An arginine on a helix of the carrier domain-containing protein from Actinoallomurus marked the site addressed by this antibody Fv. Two more arginines lay on the preceding turns of the helix, with acidic residues nearby and a loop beyond its end. All structures and binding effects described here were computed, and none was measured.

Target sequence: MNPVYDLVSERLVSYFGVPADLVRPEATMEDLEIDSLVLAEIAVILEDECGFRVEDAVAGATADMTLGEIAARLDRERLRAQSGKPAESDESGEWRAEPAEHAS

Starting design: VH: QVQLQQSGAELMKPGASVKISCKATGYTFTDYYMAWVKQRPGHGLEWIGEIDPGNGNTNYNEKFKGKATFTADTSSNTAYMQLSSLTSEDSAVYYCARDDRKTYSLDYWGQGTTLTVSS VL: DIQMTQTTSSLSASLGDRVTISCRASQDIYNGLNWYQQKPDGTVKLLIYYASKLHSGVPSRFSGSGSGTDYSLTISNLEQEDIATYFCQQDIQPPGTFGGGTKLEIK

The two are predicted to dock like this:
């Protein structure tokens, strides 16, 4: 279970109005009609709420990438933000974002 | 043209420490992570960890915590890996490799540094 | 840790052959799969990133495919310079683990 996937999925439904039954790891950006502008807005939301930089992961995204693929890249960046420590992987799916002012 | 030039081969005694250097040219040193990789016959390639030279943040493979320490000197565009408390298990070829932040791949590698720890 | 398995440790083929090298991940790696070539002198080069994307300067006879947990590197029209060991790697979850390598020899 990827906690970044859960957060992104929840915001796609609640903030962008994507139907919940369409939000699956296999769904592509194209399937969900998520373009580069929507993806940039998601990045701003994630940085505000989670406190880690996602710009590089988002800049590399393409329309044929799936939610699972995007979320995995974002989680990689979350783990990189933890200076001097291995990324904590909580199988319960819970995690605490650091404030944005503590950029890695 | 991207180039990573590593320091030369090392012959060390058990219990000593060694510092391997990796000098980067042909790109902006602080725009990319630098990864370190160990290669022993029979154990394949092992990712040791990475450093962001821009801010000094490190991420270590748990197997190498306490063994490897990464630093970077932005004035000389050089990354370093120190290996402590050497044993024969540390005898290997060590590579530095640039990690592209957008492709998540080790796109350019150093030539390798052979470390021999004699008992 | 994510385990990467290359079940074929060595492979012999003839010049001009088409060769396929397999790599399996212990869990879905979402196409976060890279292929590297290590020449006999120890030189390492990136061939393929993101499962199928060709790195700059790599000959087009190299290609990557696969998804999920199963990935392949294909070399068409094998040449003498392709004598090397080929490694897959995931870099989606630290530690960025490598497969055990597949040594390619020309018979």

Numbering is sequential along each chain. Binder residues are marked VH or VL, and unmarked residues belong to the target. In the starting model, Arg80 formed salt bridges with VH Glu50 and VH Asp99 and lay against VH Tyr33. VH Tyr104 covered Arg73, Arg76 and Glu77, while VL Tyr30 and VL Tyr50 both met Glu69. Each mutant was made from, and compared with, the best design so far, called the parent.

On the prediction, VH Asn57 to Lys together with VL Ile92 to Ala would make binding weaker. In CDR-H2, the lysine exchanged packing against Ser83 for a hydrogen bond to the Ala81 backbone. In CDR-L3, the isoleucine had rested on Ala72, whereas alanine only grazed Ala72 and Arg76. Lost packing at either position could have been responsible.

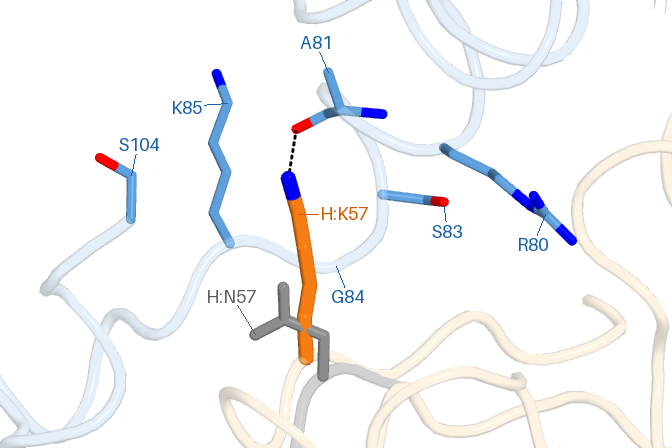
VH Asn57 to Lys near Ala81 and Ser83, with the old side chain in gray, the new one in orange and target residues in blue. The close-ups each come from a single predicted structure, whose polar contacts are dashed; some don't hold up in repeat predictions, and the text doesn't count them.

VH Thr58 to Val was expected to leave the Fv binding about as well as the parent, which was kept. This CDR-H2 position lost its main-chain hydrogen bond with Gly84, but in the shifted pose VL Asp91 gained a salt bridge with Arg73, perhaps in compensation.

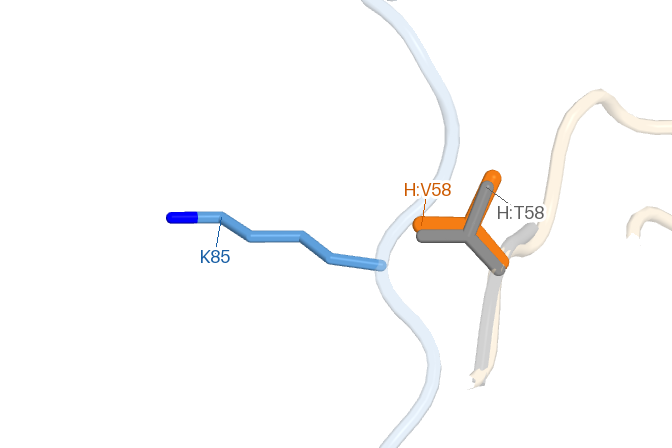
VH Thr58 to Val beside Lys85, with the old binder laid onto the new pose.

When VH Arg101 to Lys, VH Tyr104 to Trp and VL Ile92 to Ala were introduced, the modelled complex was weaker. Both CDR-H3 replacements preserved packing but gave up a polar contact: the lysine lacked the salt bridge with Asp56, and the tryptophan lacked the hydrogen bond to Glu77. The alanine again scarcely reached Ala72, and VH Thr58 lost its bond with Gly84. No single cause could be isolated.

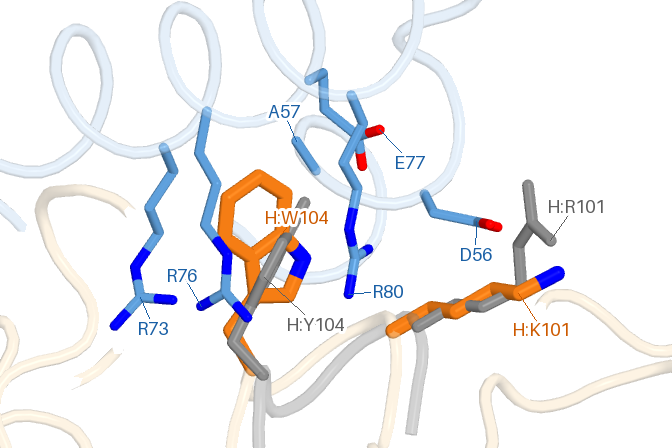
VH Tyr104 to Trp and VH Arg101 to Lys with Asp56, Arg73, Arg76 and Glu77.

For predicted binding, VH Lys102 to Leu with VH Tyr104 to Lys was very harmful. The leucine kept the backbone hydrogen bond to Arg73 and added contact with Asp56. The new lysine paired with Glu77, but surrendered the ring's broad packing and brought a positive charge close to Arg80, which may have outweighed the salt bridge.

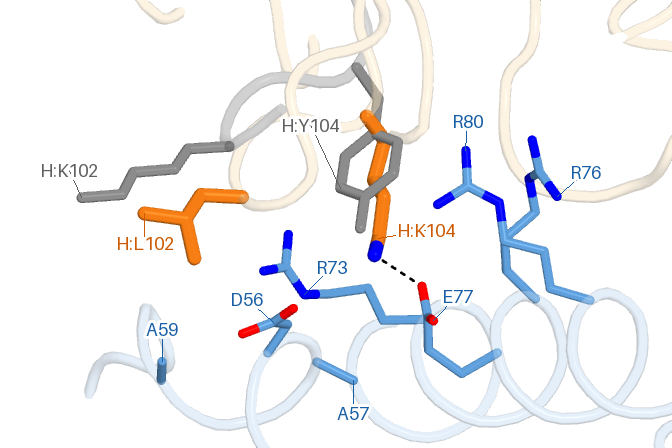
VH Tyr104 to Lys and VH Lys102 to Leu with Asp56, Arg73, Glu77 and Arg80.

Modelling suggested that, with VH Glu50 to Arg and VL Tyr50 to Phe, the binder lost much of its affinity. In CDR-H2, salt bridges with Arg76 and Arg80 gave way to a like charge near both, a probable source of repulsion. In CDR-L2, phenylalanine still lay against Met65 and Arg73 but had no hydroxyl to bond with Glu69.

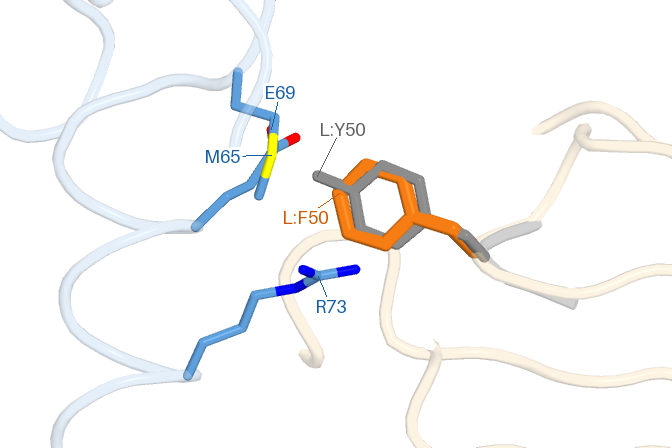
VL Tyr50 to Phe among Met65, Glu69 and Arg73.

Set against the parent, the mutant carrying VL Tyr30 to Asp was predicted to underperform. This CDR-L1 position remained in contact with Gly68 and Glu69. A small acid offers less surface than an aromatic ring, however, and its charge probably suited Glu69 poorly.

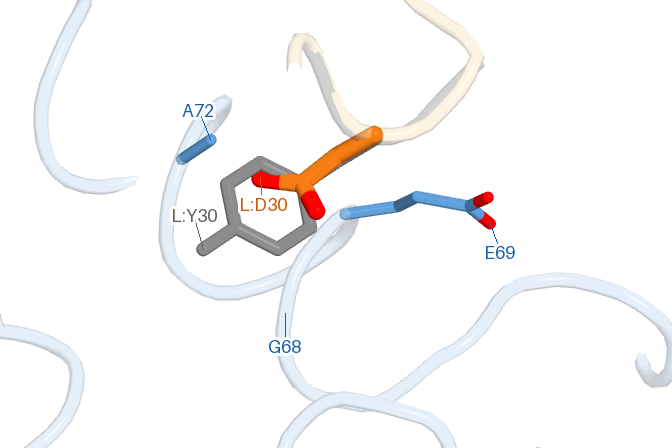
VL Tyr30 to Asp near Gly68, Glu69 and Ala72, with the old binder laid onto the new pose.

By the calculation, VH Ser105 to Ala with VL Asn31 to Ser would make binding little different, so neither was kept. The CDR-H3 position had no stable target contact with either side chain. In CDR-L1, serine turned a marginal contact with Glu69 into a hydrogen bond, while elsewhere the bond between VH Thr58 and Gly84 disappeared.

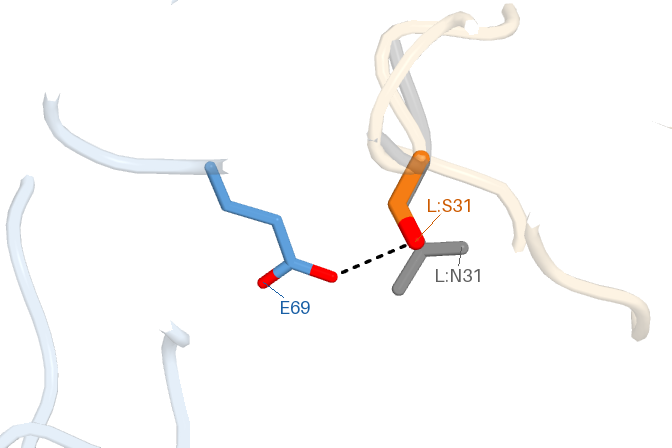
VL Asn31 to Ser beside Glu69.

VH Asp99 to Glu with VL Asn31 to Arg was predicted to make the Fv bind better, and this mutant became the parent. The longer CDR-H3 acid maintained the salt bridge with Arg80. Where asparagine had hardly reached Glu69, arginine lay against it, formed a salt bridge and also hydrogen-bonded to the Asp64 backbone. VH Lys102 gained contact with Ala59, and VH Thr58 lost its bond with Gly84. The new charge pair seemed the likeliest benefit, although neither replacement was tested alone.

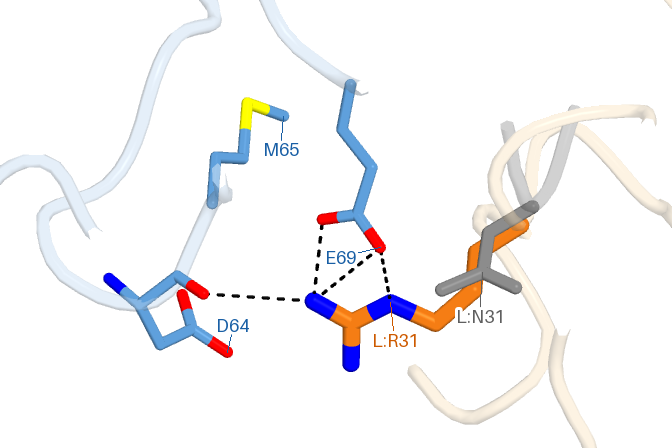
VL Asn31 to Arg with Asp64, Met65 and Glu69.

When VH Asn55 to Lys was introduced, the computed complex was about as tight as before, and the parent stood. The CDR-H2 asparagine had only brushed Trp95. The lysine found no acidic partner in this pose and sat near Arg53, apparently at little cost.

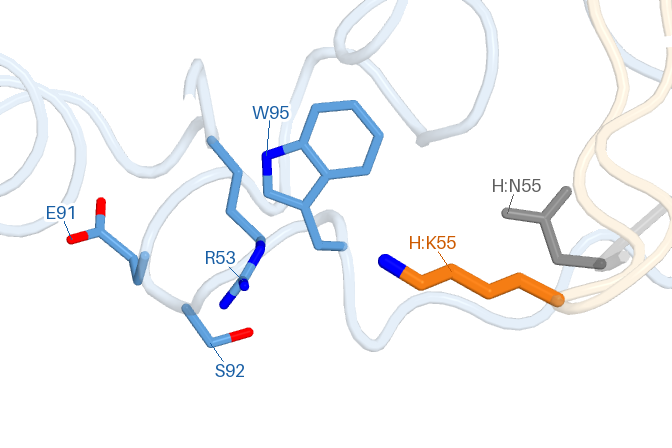
VH Asn55 to Lys near Arg53, Glu91 and Trp95.

For modelled binding, VH Lys102 to Ser was essentially inconsequential and was not carried forward. Contact with Ala59 was lost, but the hydrogen bond to Arg73 survived. That bond came from the binder's backbone, which may explain why a shorter side chain was tolerated.

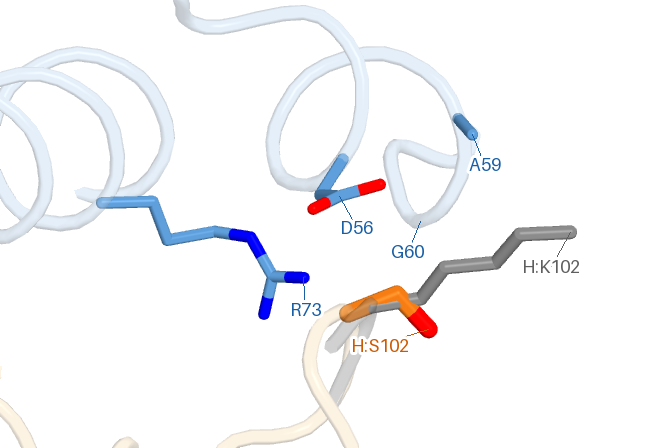
VH Lys102 to Ser near Ala59 and Arg73.

The model indicated that, with VH Asn55 to Leu, VH Thr103 to Met and VL Pro94 to Ser, the binder lost affinity sharply. Neither VH position made much contact before or after. In CDR-L3, serine abandoned the proline's packing against Leu79. CDR-H3 also lost packing against Asp56, Ala59 and Arg73 while gaining some against Arg80, so part of the damage may have been indirect.

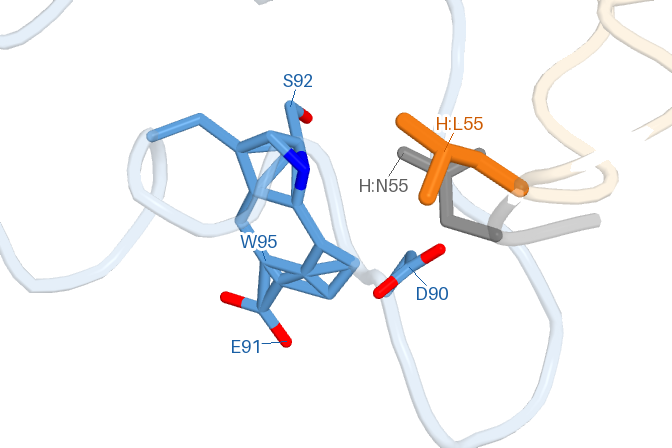
VH Asn55 to Leu near Asp90, Glu91, Ser92 and Trp95.

Compared with the parent, the mutant bearing VH Tyr33 to Thr was predicted to roughly match it and was not adopted. The smaller CDR-H1 residue largely withdrew from Arg80. As the pose moved, VH Gly56 and VH Thr58 formed main-chain hydrogen bonds with Ala87 and Lys85, respectively, possibly offsetting that loss.

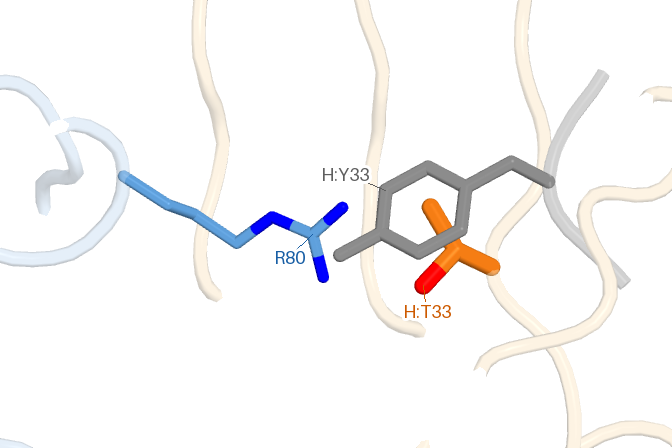
VH Tyr33 to Thr beside Arg80.

On the prediction, VH Glu50 to Tyr would make binding stronger, and this mutant became the parent. The ring lay against Arg80 in place of a salt bridge. In the altered pose, VH Asn57, VH Thr58 and VH Asn59 hydrogen-bonded to the backbones of Ala87, Lys85 and Arg80, respectively, although VH Tyr33 lost packing against Arg80 and VH Tyr104 against Glu77. The benefit may have come from better seating of CDR-H2 along the target loop as much as from the ring itself.

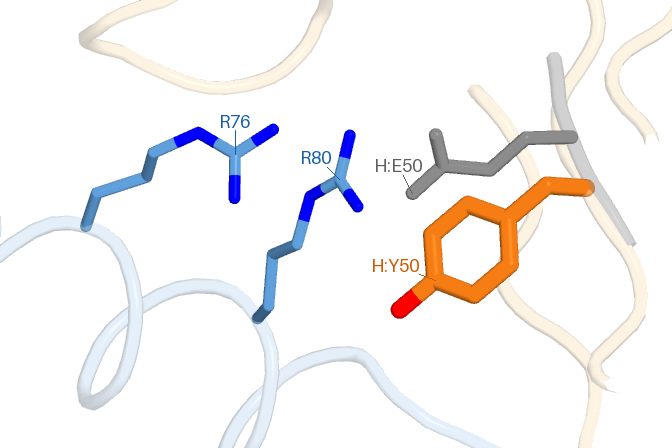
VH Glu50 to Tyr with Arg76 and Arg80.

VH Tyr50 to Trp with VL Tyr30 to Arg was expected to make the Fv bind far worse. The VH tyrosine had rested on Arg80, and the VL tyrosine on Gly68, Glu69 and Ala72. The mutant could not be placed reliably on the target, so no new contacts were available to explain the result.

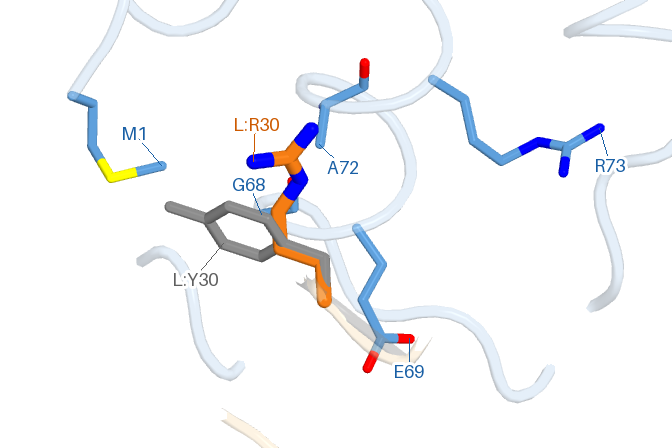
VL Tyr30 to Arg near Gly68, Glu69 and Ala72, with the mutant laid onto the parent's pose.

When VH Tyr50 to Glu, VL Arg31 to Ser and VL Pro94 to Ile were introduced, the predicted complex was weaker. Glutamate restored the salt bridge with Arg80, but the bonds from VH Asn57 and VH Asn59 to the target backbone were lost. Serine offered a hydrogen bond to Glu69 where arginine had by then paired with both Asp64 and Glu69. Isoleucine extended the proline's contact with Leu79 to Arg76 and Arg80, evidently without rescuing the combination.

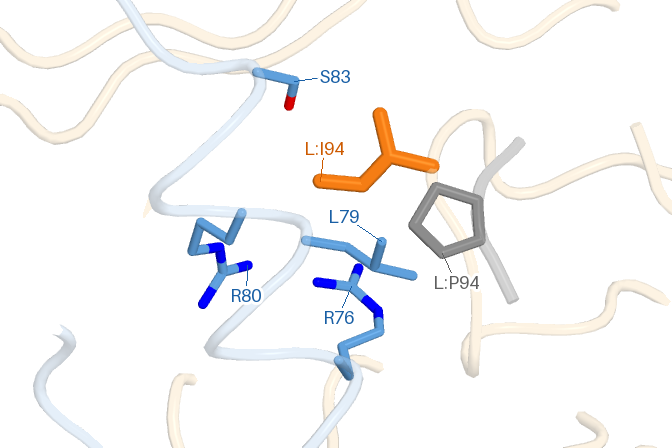
VL Pro94 to Ile among Arg76, Leu79, Arg80 and Ser83.

For computed binding, the combination of VH Lys102 to Arg, VL Tyr30 to His and VL Arg31 to Gly was severely harmful. Histidine covered the same residues as tyrosine, but glycine removed the salt bridges with Asp64 and Glu69, a plausible contributor. The new VH arginine touched Asp56 and Ala59 without the backbone bond to Arg73, and CDR-H2 lost contacts with Arg80, Pro86 and Ala87.

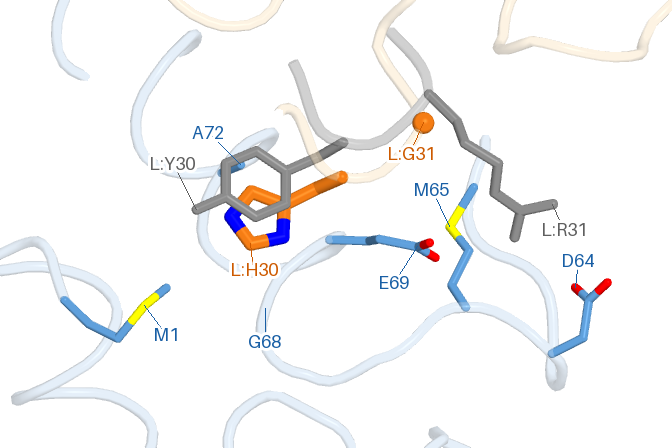
VL Tyr30 to His and VL Arg31 to Gly with Asp64, Gly68, Glu69 and Ala72.

Modelling suggested that, with VH Tyr33 to Arg, VH Asn55 to Lys and VH Tyr104 to Asp, the binder gained affinity, and this mutant became the parent. Previously marginal positions now formed salt bridges, the arginine with Asp56 and the lysine with Glu55 and Asp56, although the arginine also lay near Arg80. Aspartate traded the tyrosine's wider packing and bond to Glu77 for salt bridges with Arg76 and Arg80. The pose shifted, taking VH Tyr50 off Arg80. Because the same lysine had made no difference alone in an earlier parent, its pairing probably depended on the new surroundings.

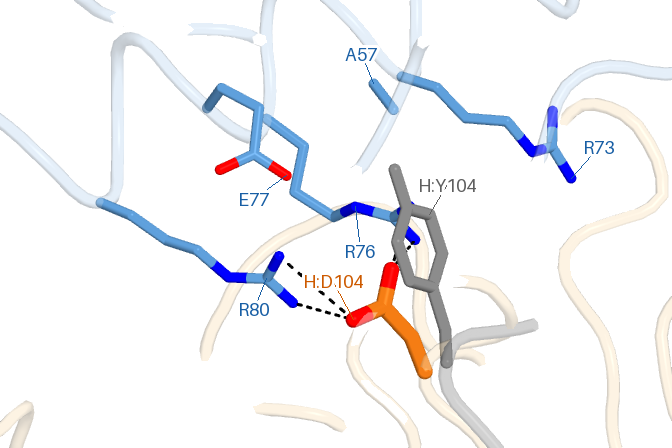
VH Tyr104 to Asp with Arg73, Arg76, Glu77 and Arg80.

Against this parent, the mutant with VL Tyr50 to Arg and VL Asp91 to Trp was predicted to fall far short. Arginine paired with Asp64 and Glu69 and bonded to Thr62, but lacked the ring's packing against Glu69 and Arg73. Tryptophan kept the backbone bond to Arg76 without the salt bridge, while VH Asp104 lost its pairing with Arg80 and gained one with Arg73. The added charge pairs apparently could not repay the disruption along the helix.

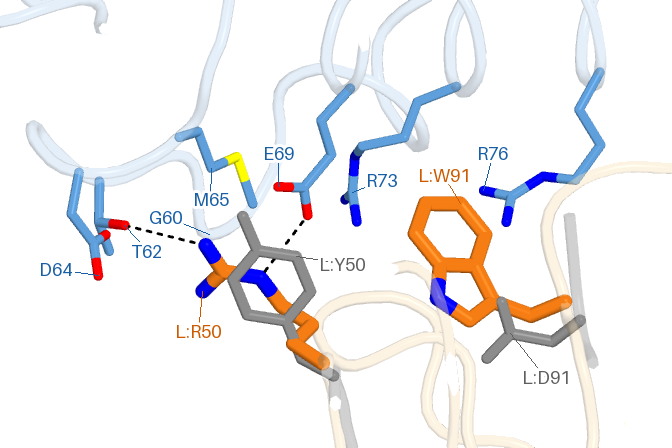
VL Tyr50 to Arg and VL Asp91 to Trp with Asp64, Glu69, Arg73 and Arg76.

The best design overall carried VH Tyr33 to Arg, VH Glu50 to Tyr, VH Asn55 to Lys, VH Asp99 to Glu, VH Tyr104 to Asp and VL Asn31 to Arg. It was predicted to bind far better than the starting design, with a confidently modelled interface.

Final design: VH: QVQLQQSGAELMKPGASVKISCKATGYTFTDYRMAWVKQRPGHGLEWIGYIDPGKGNTNYNEKFKGKATFTADTSSNTAYMQLSSLTSEDSAVYYCAREDRKTDSLDYWGQGTTLTVSS VL: DIQMTQTTSSLSASLGDRVTISCRASQDIYRGLNWYQQKPDGTVKLLIYYASKLHSGVPSRFSGSGSGTDYSLTISNLEQEDIATYFCQQDIQPPGTFGGGTKLEIK

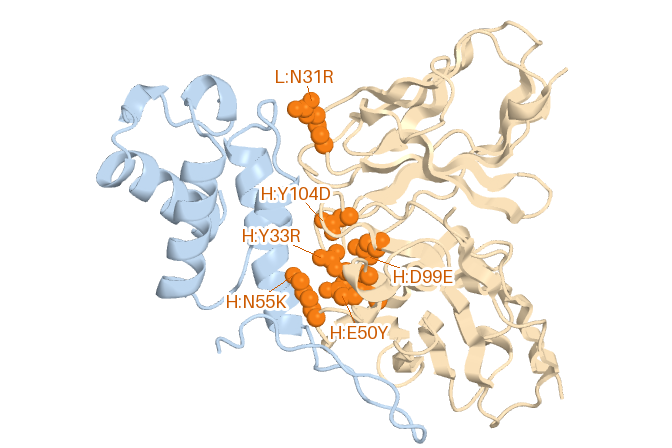
The whole final complex, with the target in pale blue, the binder in pale orange and side chains that differ from the start as orange spheres.

Taken together, the predictions favored a binder that matched the target's charges patch by patch. Acids at VH 99, VH 104 and VL 91 engaged Arg76 and Arg80. Basic residues met the flanking acids, with VH Arg33 and VH Lys55 at the Glu55 and Asp56 patch and VL Arg31 at Glu69. The new charges arrived in groups, so their individual worth remained uncertain. The favored designs also kept tyrosines at VL 30 and VL 50 around Glu69, VL Ile92 against Ala72, VL Pro94 against Leu79 and VH Arg101 against Asp56. At VH 50, tyrosine was preferred even to a salt-bridging glutamate, possibly because it helped CDR-H2 bond along the target backbone.

Smaller side chains were tolerated at VH 33 and VH 102 in the parents tested. The predictions disfavored an acid at VL 30, as well as combinations that placed positive charge at VH 50 or VH 104, trimmed the nonpolar contacts of CDR-L3, or removed VL Arg31 or VL Tyr50. An added salt bridge did not ensure better predicted binding when existing packing and hydrogen bonds were given up for it.